# Designing a nanobody against a DUF1318 protein

The target is a DUF1318 domain-containing protein from Hahellaceae, and the sequence shown may be just one domain of it. Its site is mostly helical, with lysines and an arginine set among hydrophobic side chains.

Target sequence: MSFTRLSKPLRFLAVLPAIALLSLQAWALDLEEAKNQGLIGEQPNGYVAAVVSSPEAEALVQEINAKREDAYVRVAEKNKIDVSKVGALAGKKLIEKSEPGQFVRLPNGQWQKL

The binder is a 120-residue nanobody (VHH), numbered sequentially along its chain rather than by an antibody scheme.

Starting sequence: QVKLQQSGGGLVQPGGSLRLSCAASESISRNSIMGWYRQAPGNQRELVATILGGTFPDYADSVKGRFTISRDNAKNTVYLQMNNLEPGDTAVYYCNLIEFGASGLSEDYWGQGTQVTVSS

A model of the two together, with the target as the first chain:
Amino acid sequence: MSFTRLSKPLRFLAVLPAIALLSLQAWALDLEEAKNQGLIGEQPNGYVAAVVSSPEAEALVQEINAKREDAYVRVAEKNKIDVSKVGALAGKKLIEKSEPGQFVRLPNGQWQKL
Amino acid sequence: QVKLQQSGGGLVQPGGSLRLSCAASESISRNSIMGWYRQAPGNQRELVATILGGTFPDYADSVKGRFTISRDNAKNTVYLQMNNLEPGDTAVYYCNLIEFGASGLSEDYWGQGTQVTVSS
């Protein structure tokens, strides 16, 4: 029988070491999540831009826009039209489909939260 | 999945006219691209006409002045009116729809094809 003690109050903190163990669970930021968080928004030209600049947002912007450019170029070549017109047509649709809480860029360059 | 159902076509004499129709199975965006292509035996499929955003038609040089593309947004249907047909217009005609998805990538849909034969 040994009671030595266990005091109590340790309320403190027993939050375990678990805190240190959780540090490795990072999430990959995808386009829709970035739009929902207001970090990235749609533009009239069919390309996204960072609403709030950060290394993570800018990296995602570059990735998404590279894929979009490839797609717009393919459509433009197939249909004998300018890539910029394809981008504008896609951008108009993407802005129309943006949801409340997401940002879209106005023609004057200002962001508008929907 | 959007499906494109084509109709029209057939056999016609030189100088005659035909109207092709292509109906989409569901509503399509006014900011899409629709068009007509054709493929004659032994040839590659070639662009005939496009309509951007439902309002801006463009044509291959070989059909300008004879063919007219139009779109009825309420019916989700694109048409090709072909007048003054020539034997060189003989081909299988294909309807095409390009829609842009939520990521900005395009989705490409084709109709089943409609034979047009111009022969005396």

All structures and effects described here are computed predictions, not measurements. Each mutant is built on and compared with the reference, the best design so far. Substitutions are always in the binder.

## The CDR loops and the target's charged residues

Problem: Can L105Y/D108Q be regarded as beneficial for predicted engagement of the target?

Solution: No, it is predicted to be detrimental. In CDR3, L105 grazes target K67 and A71, while D108 forms a salt bridge with target K78. Glutamine lacks the charge for that bridge, a plausible cost, but the mutant has no reliable pose and neither substitution is tested alone.

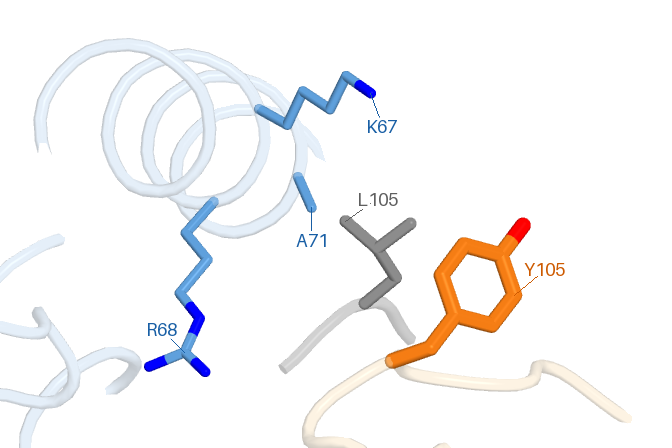
L105Y overlaid on the reference pose near target K67, R68 and A71, with the old side chain gray, the new one orange and target residues blue. Each close-up shows one of several predicted models, with close polar atoms joined by dashes; only those that persist from model to model count as bonds in the text.

Problem: Tell me whether N31I/D108M gains or loses predicted affinity.

Solution: It loses predicted affinity. N31, in CDR1, rests against target L89 and K92 and hydrogen-bonds to target E96. The hydrophobic replacements can supply neither that side-chain bond nor D108's salt bridge. With the mutant's placement uncertain, either loss could matter.

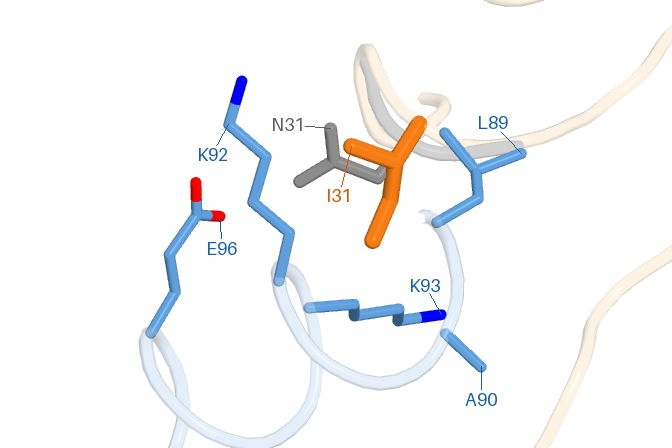
N31I overlaid on the reference pose near target L89, K92, K93 and E96.

Problem: Say whether F56Y/S103D hurts or helps modelled binding.

Solution: It helps greatly in the model, and this mutant becomes the reference. Position 56, in CDR2, makes no consistent target contact with either ring. In CDR3, D103 keeps serine's backbone hydrogen bond to target R68, and binder N31 gains packing against target K93. An acid near arginine may be electrostatically favorable, but no new salt bridge appears, and the credit cannot be divided.

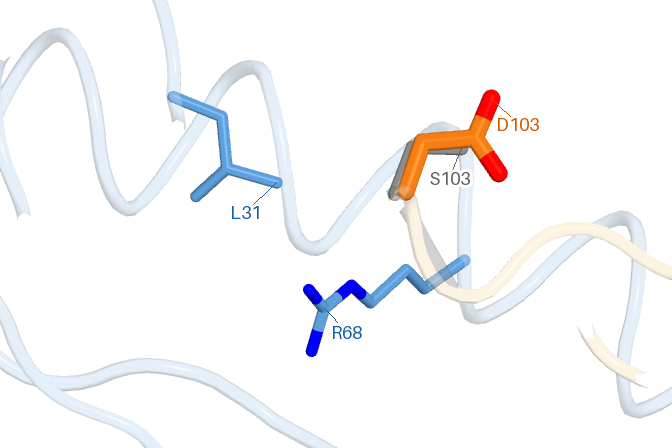
S103D beside target L31 and R68.

Problem: Is L105P worth making?

Solution: Probably not; binding is predicted to fall sharply. L105 lies against target K67 in the reference, whereas the mutant cannot be placed with confidence. Proline shortens the side chain and restricts the backbone, which may distort this part of CDR3.

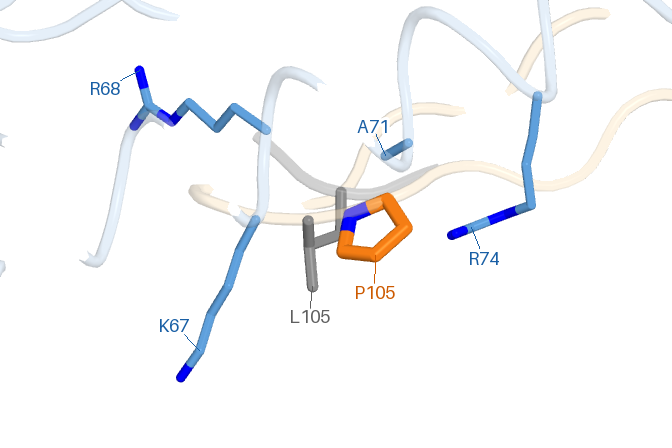
L105P near target K67, R68, A71 and R74.

Problem: Would you keep N31D/L52F or drop it?

Solution: Drop it; predicted binding suffers badly. N31 touches target L89, K92 and K93 and bonds to target E96, while L52, in CDR2, contacts target I81 and L89. No dependable pose emerges. Aspartate could be repelled by target E96, although this pair alone cannot assign the blame.

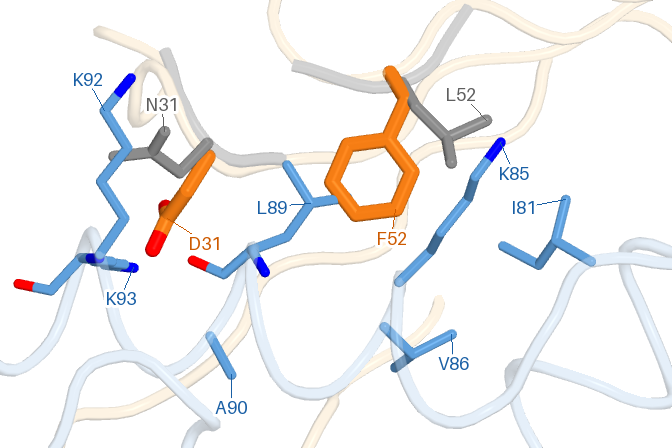
N31D/L52F overlaid on the reference pose near target I81, L89, K92 and K93.

## CDR3 along the helices

Problem: Can G104S/L105R be regarded as beneficial in the model?

Solution: No, it is predicted to be highly detrimental. G104 only brushes target R68, Y72 and L94, and L105 packs against target K67. The mutant's pose is unresolved. Serine may limit a bend that glycine allows, and arginine brings positive charge to an already positive patch.

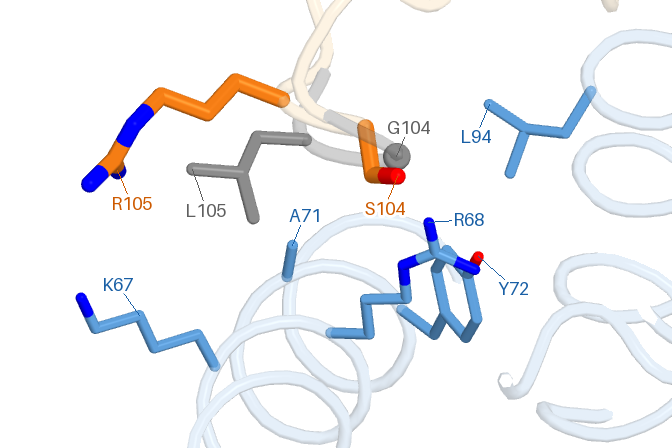
G104S/L105R near target K67, R68, Y72 and L94.

Problem: Tell me whether E99R/F100Y gains or loses computed affinity.

Solution: It loses much of its computed affinity. E99 forms a salt bridge with target K93. F100 sits against target Y72, V86 and A90, with a backbone hydrogen bond to target K93. Charge reversal and a hydroxyl in a hydrophobic patch are both plausible costs, but there is no trustworthy pose to distinguish them.

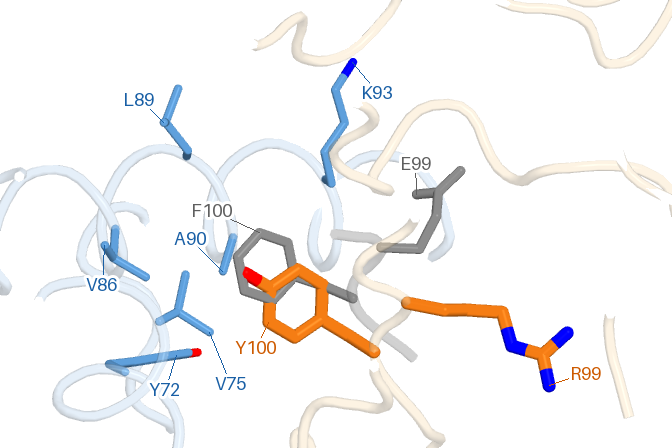
E99R/F100Y near target Y72, V86, A90 and K93.

Problem: Say whether I98S/G104T hurts or helps predicted binding.

Solution: It hurts predicted binding severely. I98 contacts target V75, a hydrophobic pairing that small, polar serine would reproduce poorly. Threonine meanwhile puts a branched side chain where glycine had none. The model settles on no clear arrangement, so both explanations remain inferences.

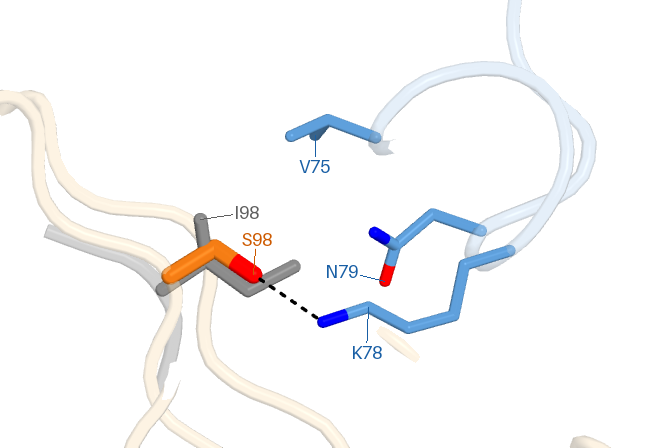
I98S near target V75, K78 and N79.

Problem: Would F100K be worth making?

Solution: Probably not; a large drop in binding is predicted, with no reliable pose. This single substitution shows that position 100 matters. Lysine probably fails because it replaces the ring against target Y72, V86 and A90 with a positive charge, close to target K93.

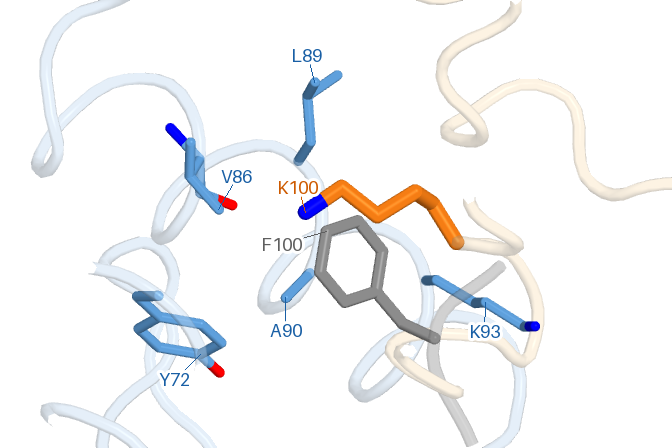
F100K overlaid on the reference pose near target Y72, V86, A90 and K93.

Problem: Would you keep D108N or drop it?

Solution: Drop it; modelled binding suffers greatly. Asparagine is nearly the same shape as aspartate but neutral, and it makes no lasting target contact. The salt bridge to target K78 disappears, as does binder N96's hydrogen bond to that lysine. The negative charge appears to hold this cluster together.

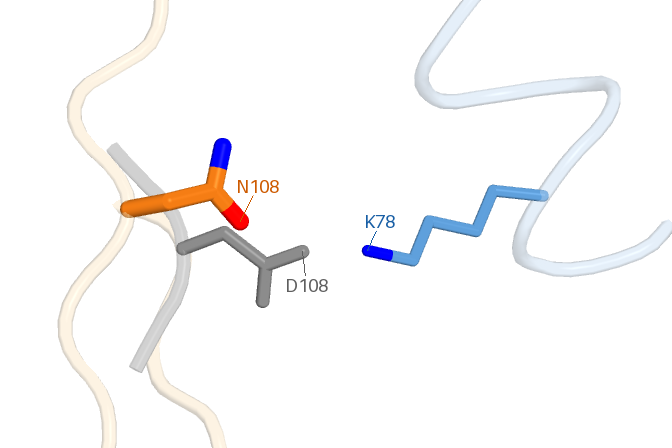
D108N beside target K78.

## The hydrophobic face of the site

Problem: Can N31F/L52F be regarded as beneficial for predicted engagement?

Solution: Yes, it is predicted to be highly beneficial, and it becomes the reference. F52 retains leucine's contacts with target I81 and L89 and adds target N79, suggesting that the larger ring covers this surface better. F31 gives up asparagine's contacts and has no stable partner.

Nearby, binder S29 trades packing on target K93 for a backbone hydrogen bond to it. E99 loses its salt bridge, and F100's backbone bond moves from target K93 to K97. This mutant differs from N31D/L52F only at position 31, so phenylalanine is strongly favored over aspartate there, though direct contacts do not explain why. The separate contribution of L52F is unknown.

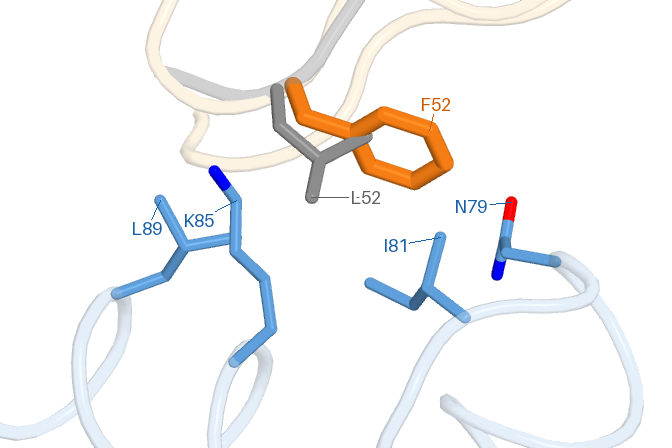
L52F beside target N79, I81, K85 and L89.

Problem: Tell me whether S106P gains or loses predicted affinity.

Solution: It gains predicted affinity and becomes the reference. In CDR3, serine only skims target A71 and V75, whereas proline packs against both, and binder F100 additionally reaches target L89. The nonpolar ring suits these small hydrophobic residues and may also steady the loop. Proline's effect thus depends on position, as L105P shows.

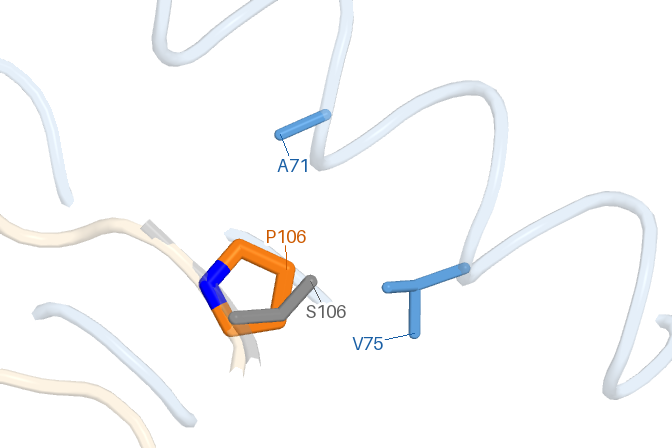
S106P beside target A71 and V75.

Problem: Say whether F100L/G104W hurts or helps computed binding.

Solution: It hurts computed binding greatly. L100 keeps target V86, L89 and A90 and adds V75, but loses Y72; the backbone bond to target K97 passes to binder G101. W104 reaches target L31, I64 and K67, and its backbone bonds to target R68, where glycine's bonded to Y72.

Binder P106 picks up target Y72, but I33 and F52 leave target L89, and D103 loses its bond to target R68. The new contacts seem to come at the price of disturbing the wider fit.

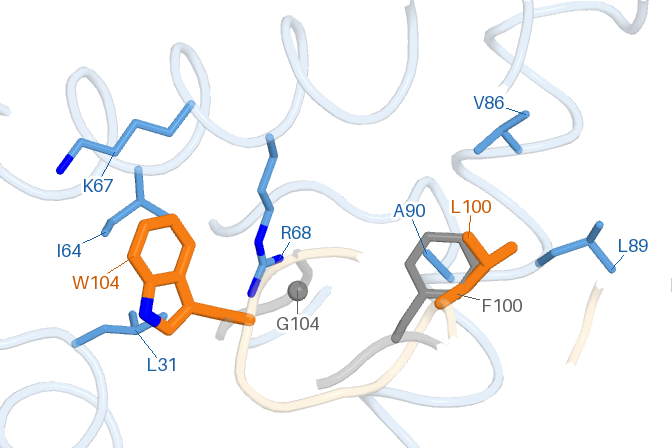
F100L/G104W near target L31, I64, K67, R68, V86 and L89.

## Around target K78 and N79

Problem: Is N96D/D108Y worth making?

Solution: Not for binding; little change is expected, and the reference stays. Y108 packs against target K78 without a salt bridge, but D96, at the base of CDR3, turns asparagine's hydrogen bond into one. Binder Y37 also gains a hydrogen bond to that lysine. Set beside D108N, this suggests that target K78 needs an acidic partner, which either position can supply.

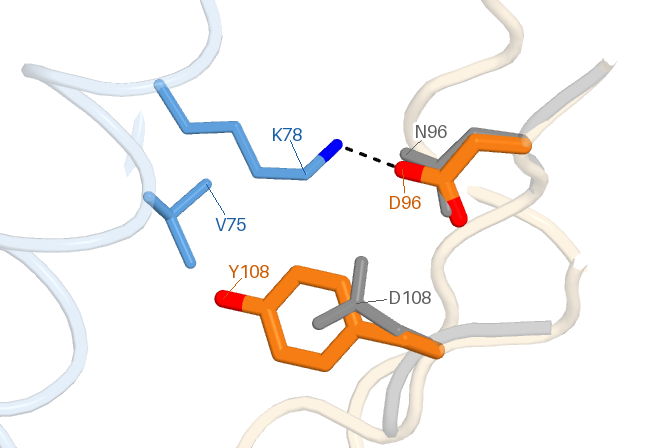
N96D/D108Y near target V75 and K78.

Problem: Would you keep N96W or drop it?

Solution: Drop it; predicted binding suffers. Tryptophan exchanges the hydrogen bond to target K78 for packing against target K78 and N79. Three framework contacts go with it: Y37's hydrogen bond to target N79, L47's packing on target K80, and W110's on target K78. The bulky ring probably crowds its neighbors.

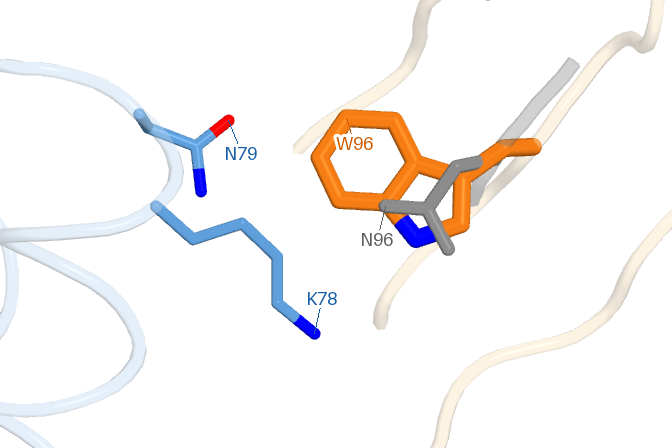
N96W beside target K78 and N79.

## CDR2 and the middle of CDR3

Problem: Can F52D/G104Y be regarded as beneficial in the model?

Solution: No, it is predicted to be strongly detrimental. In this reference F52 covers target N79, I81, K85 and L89, and D52 holds none of them. Y104 touches target L94 and K97 but loses glycine's backbone bond to target Y72. Binder Y37 and D103 lose their bonds to target N79 and R68, and L105 leaves target K67. Lost hydrophobic packing and a displaced loop could both contribute.

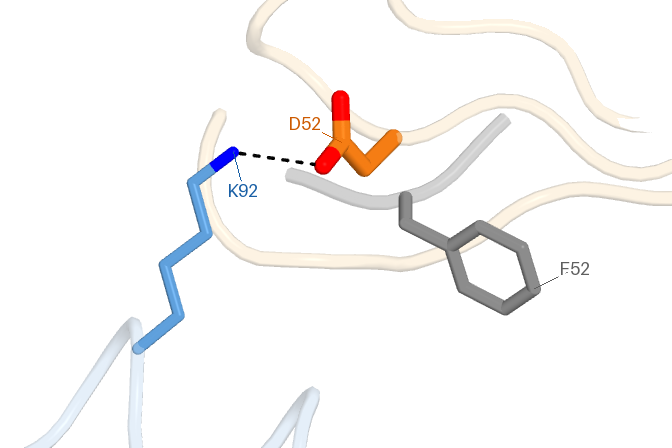
F52D near target K92, with the reference binder overlaid on the mutant's pose.

Problem: Tell me whether G101Y/D103F gains or loses predicted affinity.

Solution: It loses predicted affinity. Y101, like glycine, makes only glancing contact with target L94 and K97. F103 keeps the backbone bond to target R68 and adds packing on target L31. These contacts do not explain the decline; losing the acid or glycine's flexibility might.

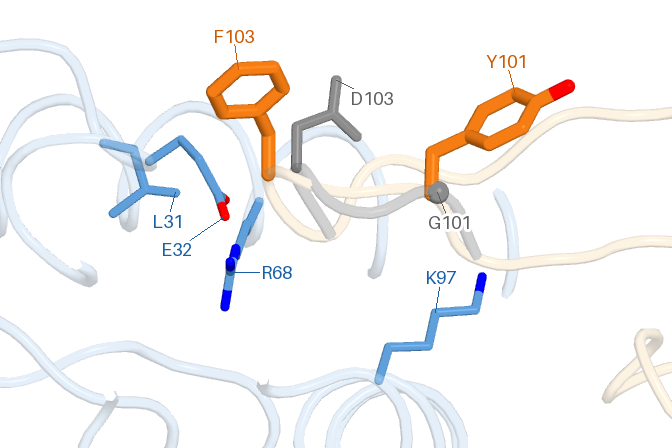
G101Y/D103F near target L31, E32, R68 and K97.

## What this target wants

The best design carries N31F/L52F/F56Y/S103D/S106P. It is predicted to bind far better than the starting nanobody, with a confidently modelled interface.

Final sequence: QVKLQQSGGGLVQPGGSLRLSCAASESISRFSIMGWYRQAPGNQRELVATIFGGTYPDYADSVKGRFTISRDNAKNTVYLQMNNLEPGDTAVYYCNLIEFGADGLPEDYWGQGTQVTVSS

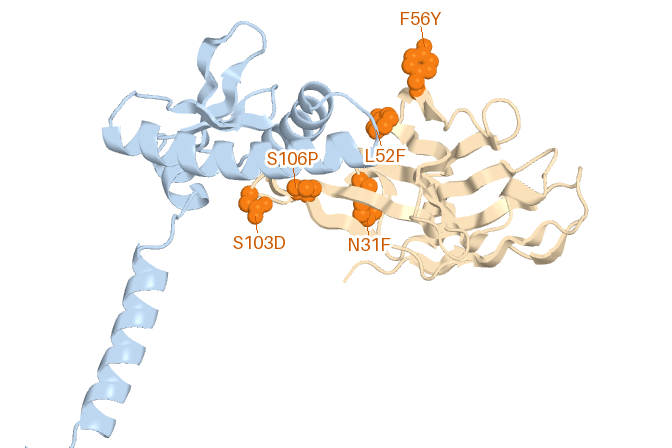
The final complex, with the target pale blue, the binder pale orange and side chains that differ from the start as orange spheres.

The predictions favor a hydrophobic center: binder F100 against target Y72, V86, L89 and A90, F52 across target N79, I81, K85 and L89, and P106 on target A71 and V75. Beside it, they favor an acid for target K78, supplied by D108 or, alongside Y108, by D96. A small polar residue at 96 appears to leave room for framework Y37, L47 and W110.

Binder D103 and G104 make backbone hydrogen bonds to target R68 and Y72, and L105 packs against target K67 and R68. Every mutant replacing G104 fares worse, though each has a second substitution. F31 and Y56 arrive in favorable pairs but have no steady contacts of their own.

The predictions disfavor leaving target K78 without an acid, lysine at binder position 100, tryptophan at 96, proline at 105, and aspartate at 31 when paired with F52. Extra bulk is a poor bargain when it disturbs contacts already in place.